Scientist: The target is a head-tail joining protein from Brevundimonas, possibly just one domain of it: MAGLSERRARILASVYRTFGEAATWTPIAGGSAVPATVRRVVGEAVLNWGESEAVVPTLTLRVRVSEVASPSEGDLVTFGADLIRLIAEPRLEPLGLEWLCEAKASAT

The starting design is a 63-residue minibinder: SSEENAALEAYVRKLFSQFRKNPGDEEVKKELTKVLDKAMKYNIDILMSVMDLLEELEEEEEQ

Predicted complex (target, then binder):
Amino acid sequence: MAGLSERRARILASVYRTFGEAATWTPIAGGSAVPATVRRVVGEAVLNWGESEAVVPTLTLRVRVSEVASPSEGDLVTFGADLIRLIAEPRLEPLGLEWLCEAKASAT
Amino acid sequence: SSEENAALEAYVRKLFSQFRKNPGDEEVKKELTKVLDKAMKYNIDILMSVMDLLEELEEEEEQ
């Protein structure tokens, strides 16, 4: 019988097959670009500027630790013609299986 | 409780169905992402049941 770790990996594979998009992950530190399946998740953030609040769109990229072991702020993720760049240091989700990467569209 | 788990499973199945019909619906995608994260963390058996069914359906469609 498969253990919990194996079951979670199988579920994640199915999630990525359903929601993931083929991408190329290029480390800012250098080295070879690697293929990865990446989930793009749009969200919203509330910003406080003095007495004002703003709701701005956010973009989070999710990628499995098994596909990209050490992502960093500044990494470039290419989805065909769409260039997306990490704008903060990635964080691990609570189970340690995926990186959560705040990102935005990039010209280069 | 088992009633809450059954309700969650039904909701996840409904969201998957909506997403498959319209993959461009960002509101459904966002809601499904939130629900899957919670299920992965707290209700993984329910999530596995739903994902196993969807994998079976995908295999049937490919044939």
């Amino acid at each position: 019988m498969a253990g919990l770790s194996e079951r979670r990996a199988r579920i994640l594979a199915s999630v990525y097959r359903t929601f993931g998009e083929a991408a190329t992950w290029t480390p800012i530190a250098g080295g070879s670009a690697v293929p990865a399946t990446v989930r793009r998740v749009v969200g919203e953030a509330v910003l406080n500027w003095g007495e004002s609040e703003a709701v701005v769109p956010t973009l989070t990229l999710r990628v499995r630790v098994s596909e990209v072991a050490s992502p960093s702020e500044g990494d470039l993720v290419t989805f065909g013609a769409d260039l997306i760049r990490l704008i903060a240091e990635p964080r691990l989700e609570p189970l340690g299986l995926e990186w959560l990467c705040e990102a935005k569209a990039s010209a280069t | 409780s088992s009633e809450e788990n059954a309700a969650l499973e039904a909701y996840v199945r409904k969201l998957f169905s909506q997403f498959r019909k319209n993959p461009g619906d960002e509101e459904v995608k966002k809601e499904l992402t939130k629900v899957l994260d919670k299920a992965m963390k707290y209700n993984i058996d329910i999530l596995m049941s739903v994902m196993d069914l969807l994998e079976e359906l995908e295999e049937e469609e490919e044939q």

Where do they meet?

Colleague: The binder's three helices cover a hydrophobic stripe on a target helix, formed by Leu4, Ile11, Leu12 and Phe19 and flanked by Arg7, Arg8 and Arg10. The binder's second helix also reaches target Arg62 on a strand and Pro94 and Leu95 in a loop. Every structure here, and every gain, loss or tie in affinity, is computed rather than measured.

Scientist: What happens with F19V/L47F, in the binder's first and third helices?

Colleague: That candidate is predicted to bind more weakly. Binder Phe19 originally rests on target Thr18 and Phe19, and binder Leu47 on target Ile11. With both edits, no reliable arrangement emerges. Valine may leave a gap or phenylalanine may crowd its neighbors, but their effects cannot be separated. The starting design stays the running best.

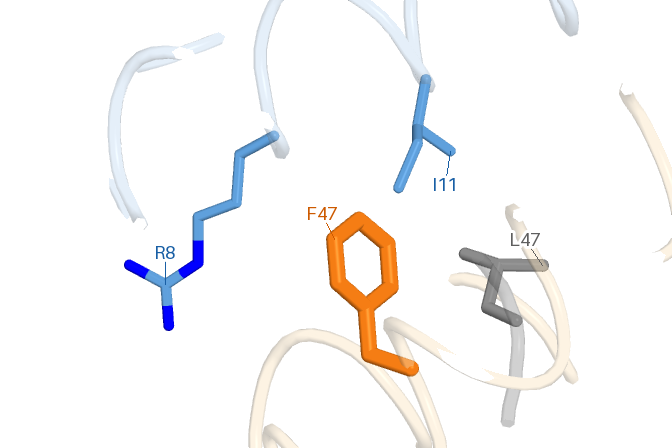
L47F beside target Arg8 and Ile11, with the old side chain gray, the new one orange and target residues blue. Throughout, dashed lines are the polar contacts of just the one model drawn; the discussion ignores those that don't recur across predictions.

Scientist: And K41E, in the second helix?

Colleague: It is expected to reduce affinity, so it is dropped. Binder Lys41 lies against target Pro94, while the glutamate version has no dependable docking. Reversing the charge near target Glu93 could introduce repulsion.

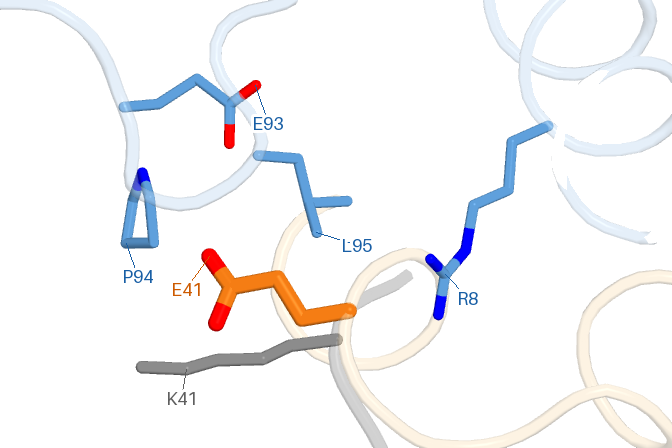
K41E with target Arg8, Glu93, Pro94 and Leu95.

Scientist: What about its neighbor, M40D?

Colleague: The edit is computed to be unfavorable and is not kept. Binder Met40 nestles among target Arg8, Ile11, Leu12 and Leu95, and with aspartate the complex becomes uncertain. A short, charged group probably cannot fill this largely oily pocket, and shedding its water would be costly.

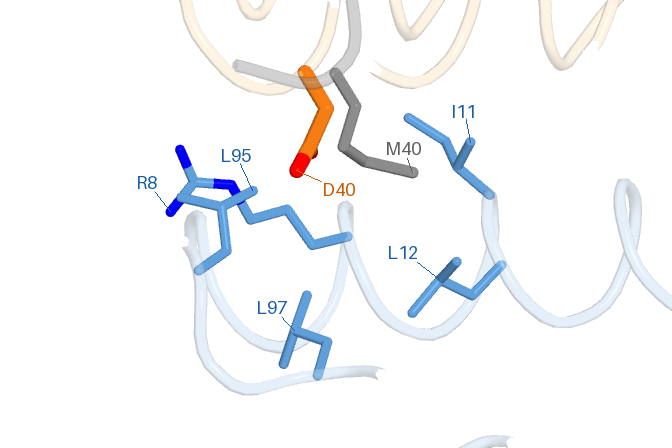
M40D laid onto the earlier design's pose, with target Arg8, Ile11, Leu12, Leu95 and Leu97.

Scientist: How does D45Q/M51E, in the third helix, compare?

Colleague: It is predicted to bind more tightly and becomes the running best. Binder Met51 touches target Ile11, and Glu51 keeps that contact while adding salt bridges to target Arg7 and Arg10. Binder Ile44 also gains target Arg7, while binder Phe16 leaves target Phe19. Neither Asp45 nor Gln45 steadily engages the target. The salt bridges are a tempting explanation, but the edits come together, so neither can take the credit.

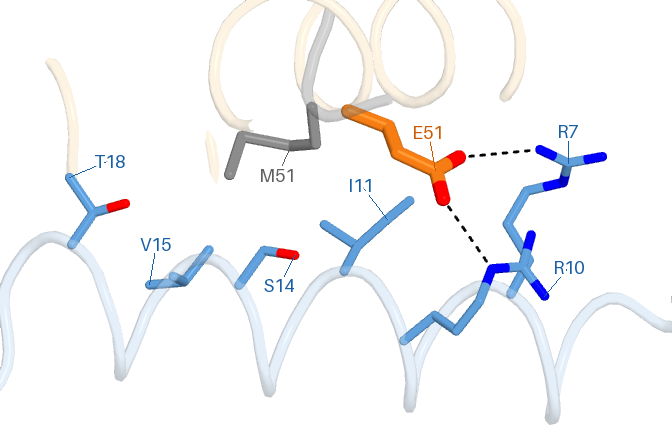
M51E with target Arg7, Arg10, Ile11 and Ser14.

Scientist: What does L47I do on that background?

Colleague: It is expected to enhance affinity and is carried forward. Binder Leu47 meets only target Ile11, whereas isoleucine also reaches Leu4 and Arg7. Target Arg7 gains packing from binder Glu51 and loses it from Ile44. The differently branched side chain may fit more comfortably against the target helix.

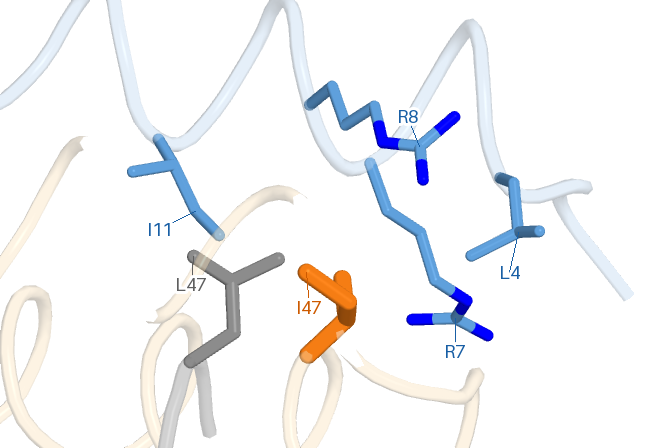
L47I with target Leu4, Arg7, Arg8 and Ile11.

Scientist: And F19W, in the first helix?

Colleague: This candidate is expected to be a stronger binder, making it the running best. The binder's phenylalanine touches target Thr18 and Phe19, while tryptophan touches just Phe19. Its broader ring may cover that aromatic partner better, though the contacts alone do not explain the gain.

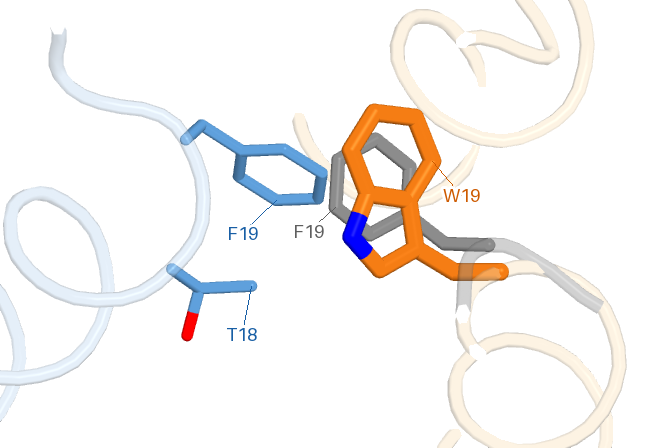
F19W with target Thr18 and Phe19.

Scientist: What comes of T33M, in the second helix?

Colleague: Predicted affinity is about the same, so threonine stays. Binder Thr33 only grazes target Arg39, Val41 and Arg62, while methionine settles against Phe19 and Val41. Binder Leu36 gains target Val15, and binder Asp37 and Lys41 form salt bridges with target Arg39 and Glu93, respectively. However, binder Lys29 loses its hydrogen bond to the target Arg40 backbone, and binder Glu58 its packing on target Ser14. These changes may cancel out.

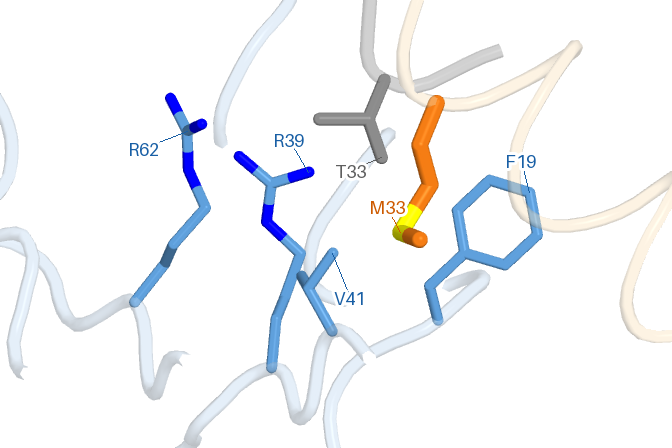
T33M with target Phe19, Arg39, Val41 and Arg62.

Scientist: How about E61A, near the binder's C-terminus?

Colleague: That is computed to be favorable and joins the running best. Neither side chain has a lasting contact with the target. Elsewhere, target Glu93 forms a salt bridge with binder Lys41 but also comes near the like-charged binder Asp37. Any benefit is probably indirect, perhaps because alanine favors helices and eases repulsion in this very acidic tail.

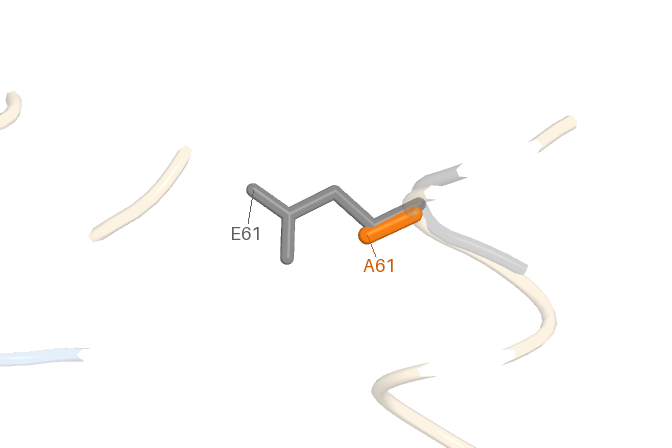
E61A, with no target residue near enough to be drawn.

Scientist: And E58A, in the same helix?

Colleague: It is predicted to bind much more weakly and is set aside. Binder Glu58 lies against target Ser14, hydrogen-bonds to it and forms a salt bridge with Arg17. Alanine merely brushes Arg17. The pairing of binder Lys41 with target Glu93 also disappears, as does binder Ile47's contact with target Arg8. Unlike Glu61, this glutamate seems to anchor the helix to the target.

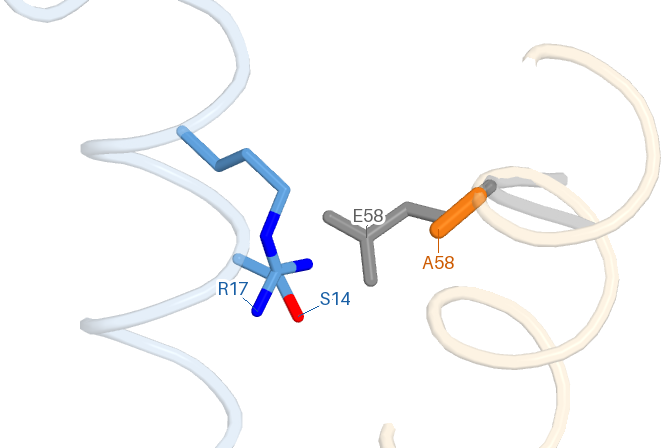
E58A with target Ser14 and Arg17.

Scientist: What is the effect of D37N, in the second helix?

Colleague: It is expected to reduce affinity sharply, so aspartate remains. Binder Asp37 forms a salt bridge with target Arg62, despite sitting near target Glu93 and Glu98. With asparagine, the binder cannot be placed with confidence. The two side chains are similar in size, which suggests that attraction to the arginine outweighs repulsion from the glutamates.

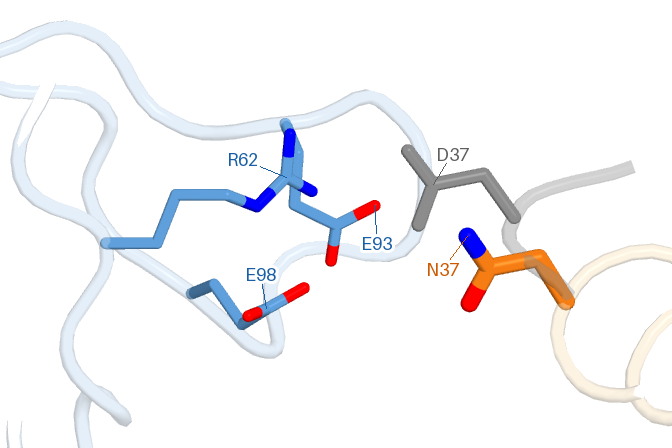
D37N with target Arg62, Glu93 and Glu98.

Scientist: What about V50I, in the third helix?

Colleague: The edit is computed to be roughly neutral and is not adopted. Both side chains lean on target Ile11, while binder Ile47 trades target Arg8 for Ile11. The extra carbon appears to fit without finding a new partner.

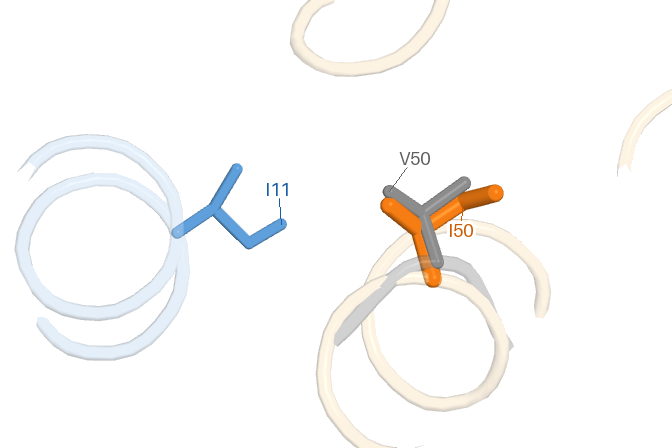
V50I with target Ile11.

Scientist: And next door, E51Y?

Colleague: That candidate is expected to be a far weaker binder, and the running best stands. Binder Glu51 lies along target Arg7, Arg10 and Ile11, with salt bridges to the arginines. Tyrosine yields no convincing complex. It removes the charge and brings a bulky, rigid ring that may not fit between the helices.

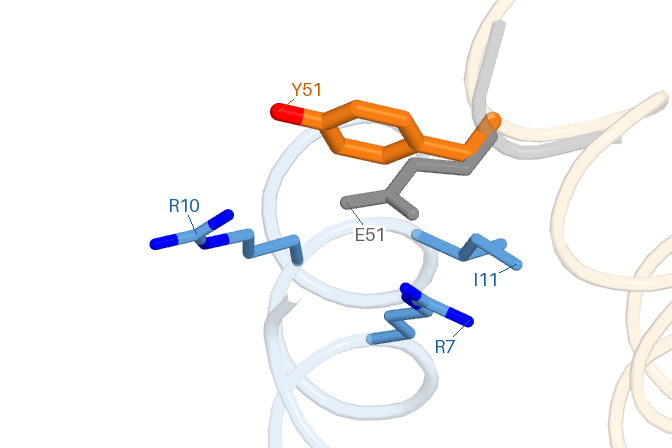
E51Y with target Arg7, Arg10 and Ile11.

Scientist: How does I47A fare?

Colleague: It is predicted to bind more tightly and becomes the running best. Binder Ile47 touches target Leu4, Arg7 and Arg8, while alanine only skims Ile11. Contacts shift elsewhere: binder Leu36 gains target Val15, and binder Leu54 gains Val15 and Thr18. Binder Phe16, Glu26 and Met40 lose target Thr18, Val42 and Leu95, respectively. A small side chain may let the helices settle differently. Since isoleucine improves on leucine and alanine on isoleucine, overall fit seems to matter more than this residue's own packing.

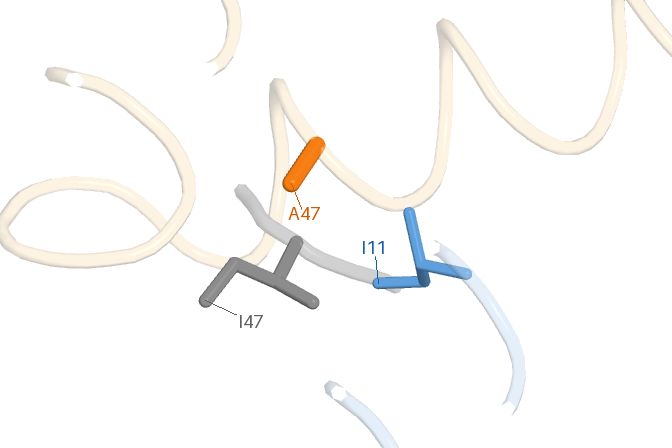
I47A with target Ile11, the old binder laid onto the new pose.

Scientist: What happens with E51D?

Colleague: It is computed to be strongly unfavorable, so glutamate stays. In the running best, binder Glu51 forms a salt bridge with target Arg10 and rests on Ile11. Aspartate leaves the docking unresolved despite having the same charge. Being a carbon shorter, it probably cannot both cover the isoleucine and reach a polar partner.

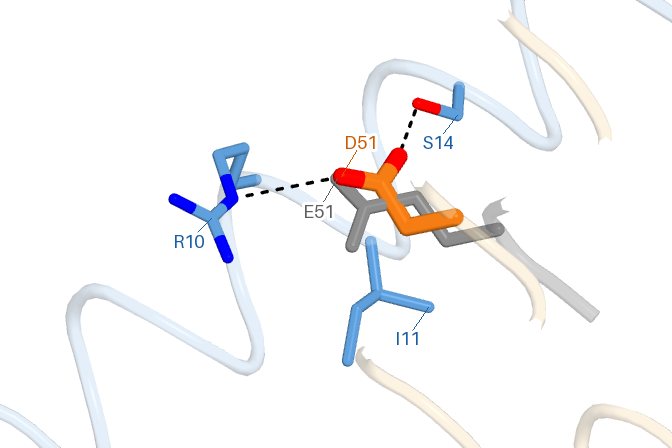
E51D with target Arg10, Ile11 and Ser14.

Scientist: And M40T, in the second helix?

Colleague: A large drop in affinity is predicted, and methionine is retained. Binder Met40 fits against target Arg8, Ile11 and Leu12, with a backbone hydrogen bond involving Arg8. Threonine gives no trustworthy placement. Taken with the aspartate result, this suggests the pocket needs a long, nonpolar side chain.

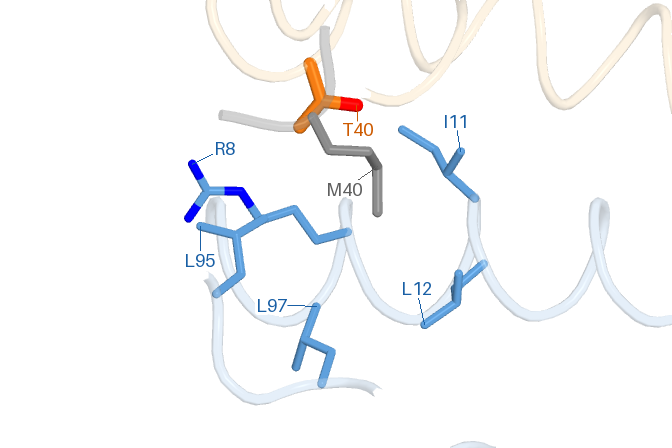
M40T laid onto the earlier design's pose, with target Arg8, Ile11, Leu12, Leu95 and Leu97.

Scientist: What does E51Q do?

Colleague: Affinity is expected to be essentially unchanged, so the running best keeps Glu51. Glutamine gives up the salt bridge to target Arg10, but still covers Ile11 and hydrogen-bonds to Ser14. Alongside aspartate and tyrosine, this suggests that a slender side chain of this length with a polar tip matters more than the charge itself.

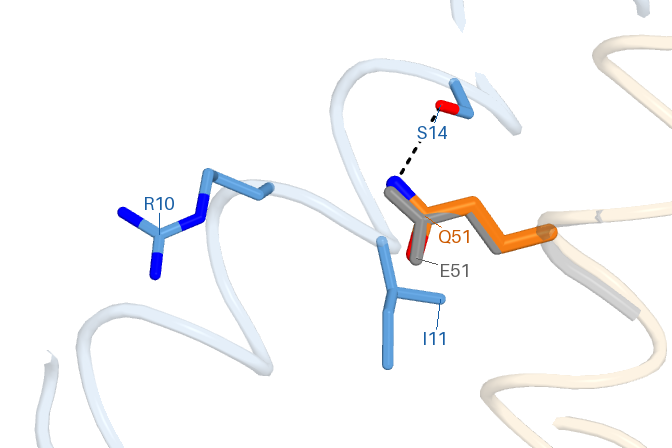
E51Q with target Arg10, Ile11 and Ser14.

Scientist: What about T33M on the present background?

Colleague: Here it is predicted to bind far more weakly and is discarded. Binder Thr33 now sits against target Arg62, and methionine leaves the complex poorly defined. The same edit is neutral before E61A and I47A, so those may have shifted the fit and left less room for a long side chain.

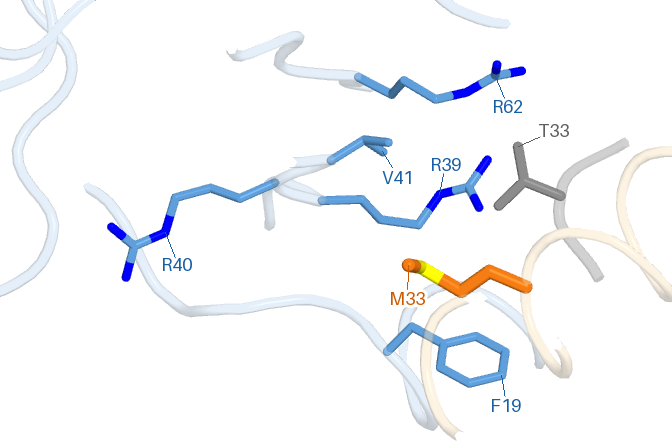
T33M with target Phe19, Arg39, Arg40, Val41 and Arg62.

Scientist: And L36F, a turn along that helix?

Colleague: It is expected to reduce affinity greatly, so leucine stays. Binder Leu36 contacts target Val15, and phenylalanine touches both Val15 and Phe19. Yet binder Lys29 loses target Phe19, binder Lys41 loses target Leu95, and binder Ile44 loses target Leu4. The ring may act as a wedge, gaining local contact while loosening the wider interface.

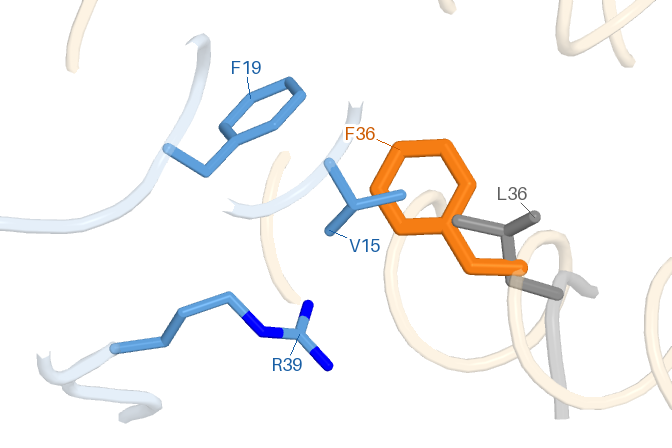
L36F with target Val15, Phe19 and Arg39.

Scientist: Which design comes out best overall?

Colleague: The one carrying F19W/D45Q/I47A/M51E/E61A. It is predicted to bind far more tightly than the start, and its interface is modelled with confidence.

Its sequence is: SSEENAALEAYVRKLFSQWRKNPGDEEVKKELTKVLDKAMKYNIQIAMSVEDLLEELEEEAEQ

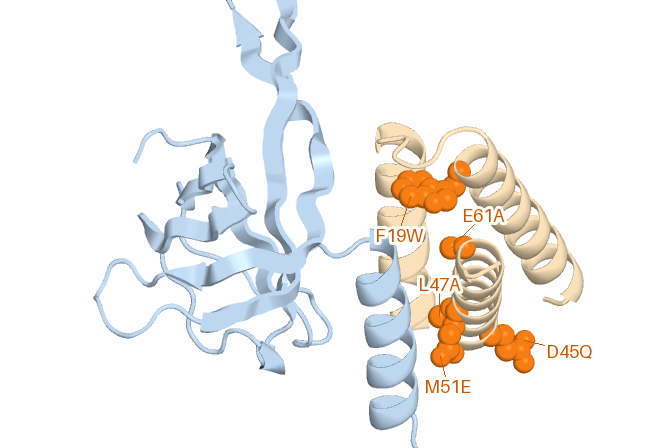
The final complex, with the target pale blue, the binder pale orange and side chains that differ from the start as orange spheres.

Scientist: So what does this target want from a binder?

Colleague: The predictions favor a close hydrophobic fit along the target helix. That means long, nonpolar binder Met40 against target Ile11 and Leu12, a large aromatic such as binder Trp19 against target Phe19, and binder Leu36 against target Val15. Binder Leu32, Ile44 and Leu54 complete that surface, though they go untested. Alanine is favored at binder position 47, and at 61, away from the target.

Around this core, the predictions favor acidic binder Asp37 and Glu58 facing target Arg62 and Arg17, and glutamate or glutamine at binder position 51, long enough to cross target Ile11 and reach a polar partner. On the binder, they argue against short polar residues at 40, aspartate or tyrosine at 51, removing the charge at 37 or 58, reversing it at 41, and added bulk at 36 or, in the final fit, at 33.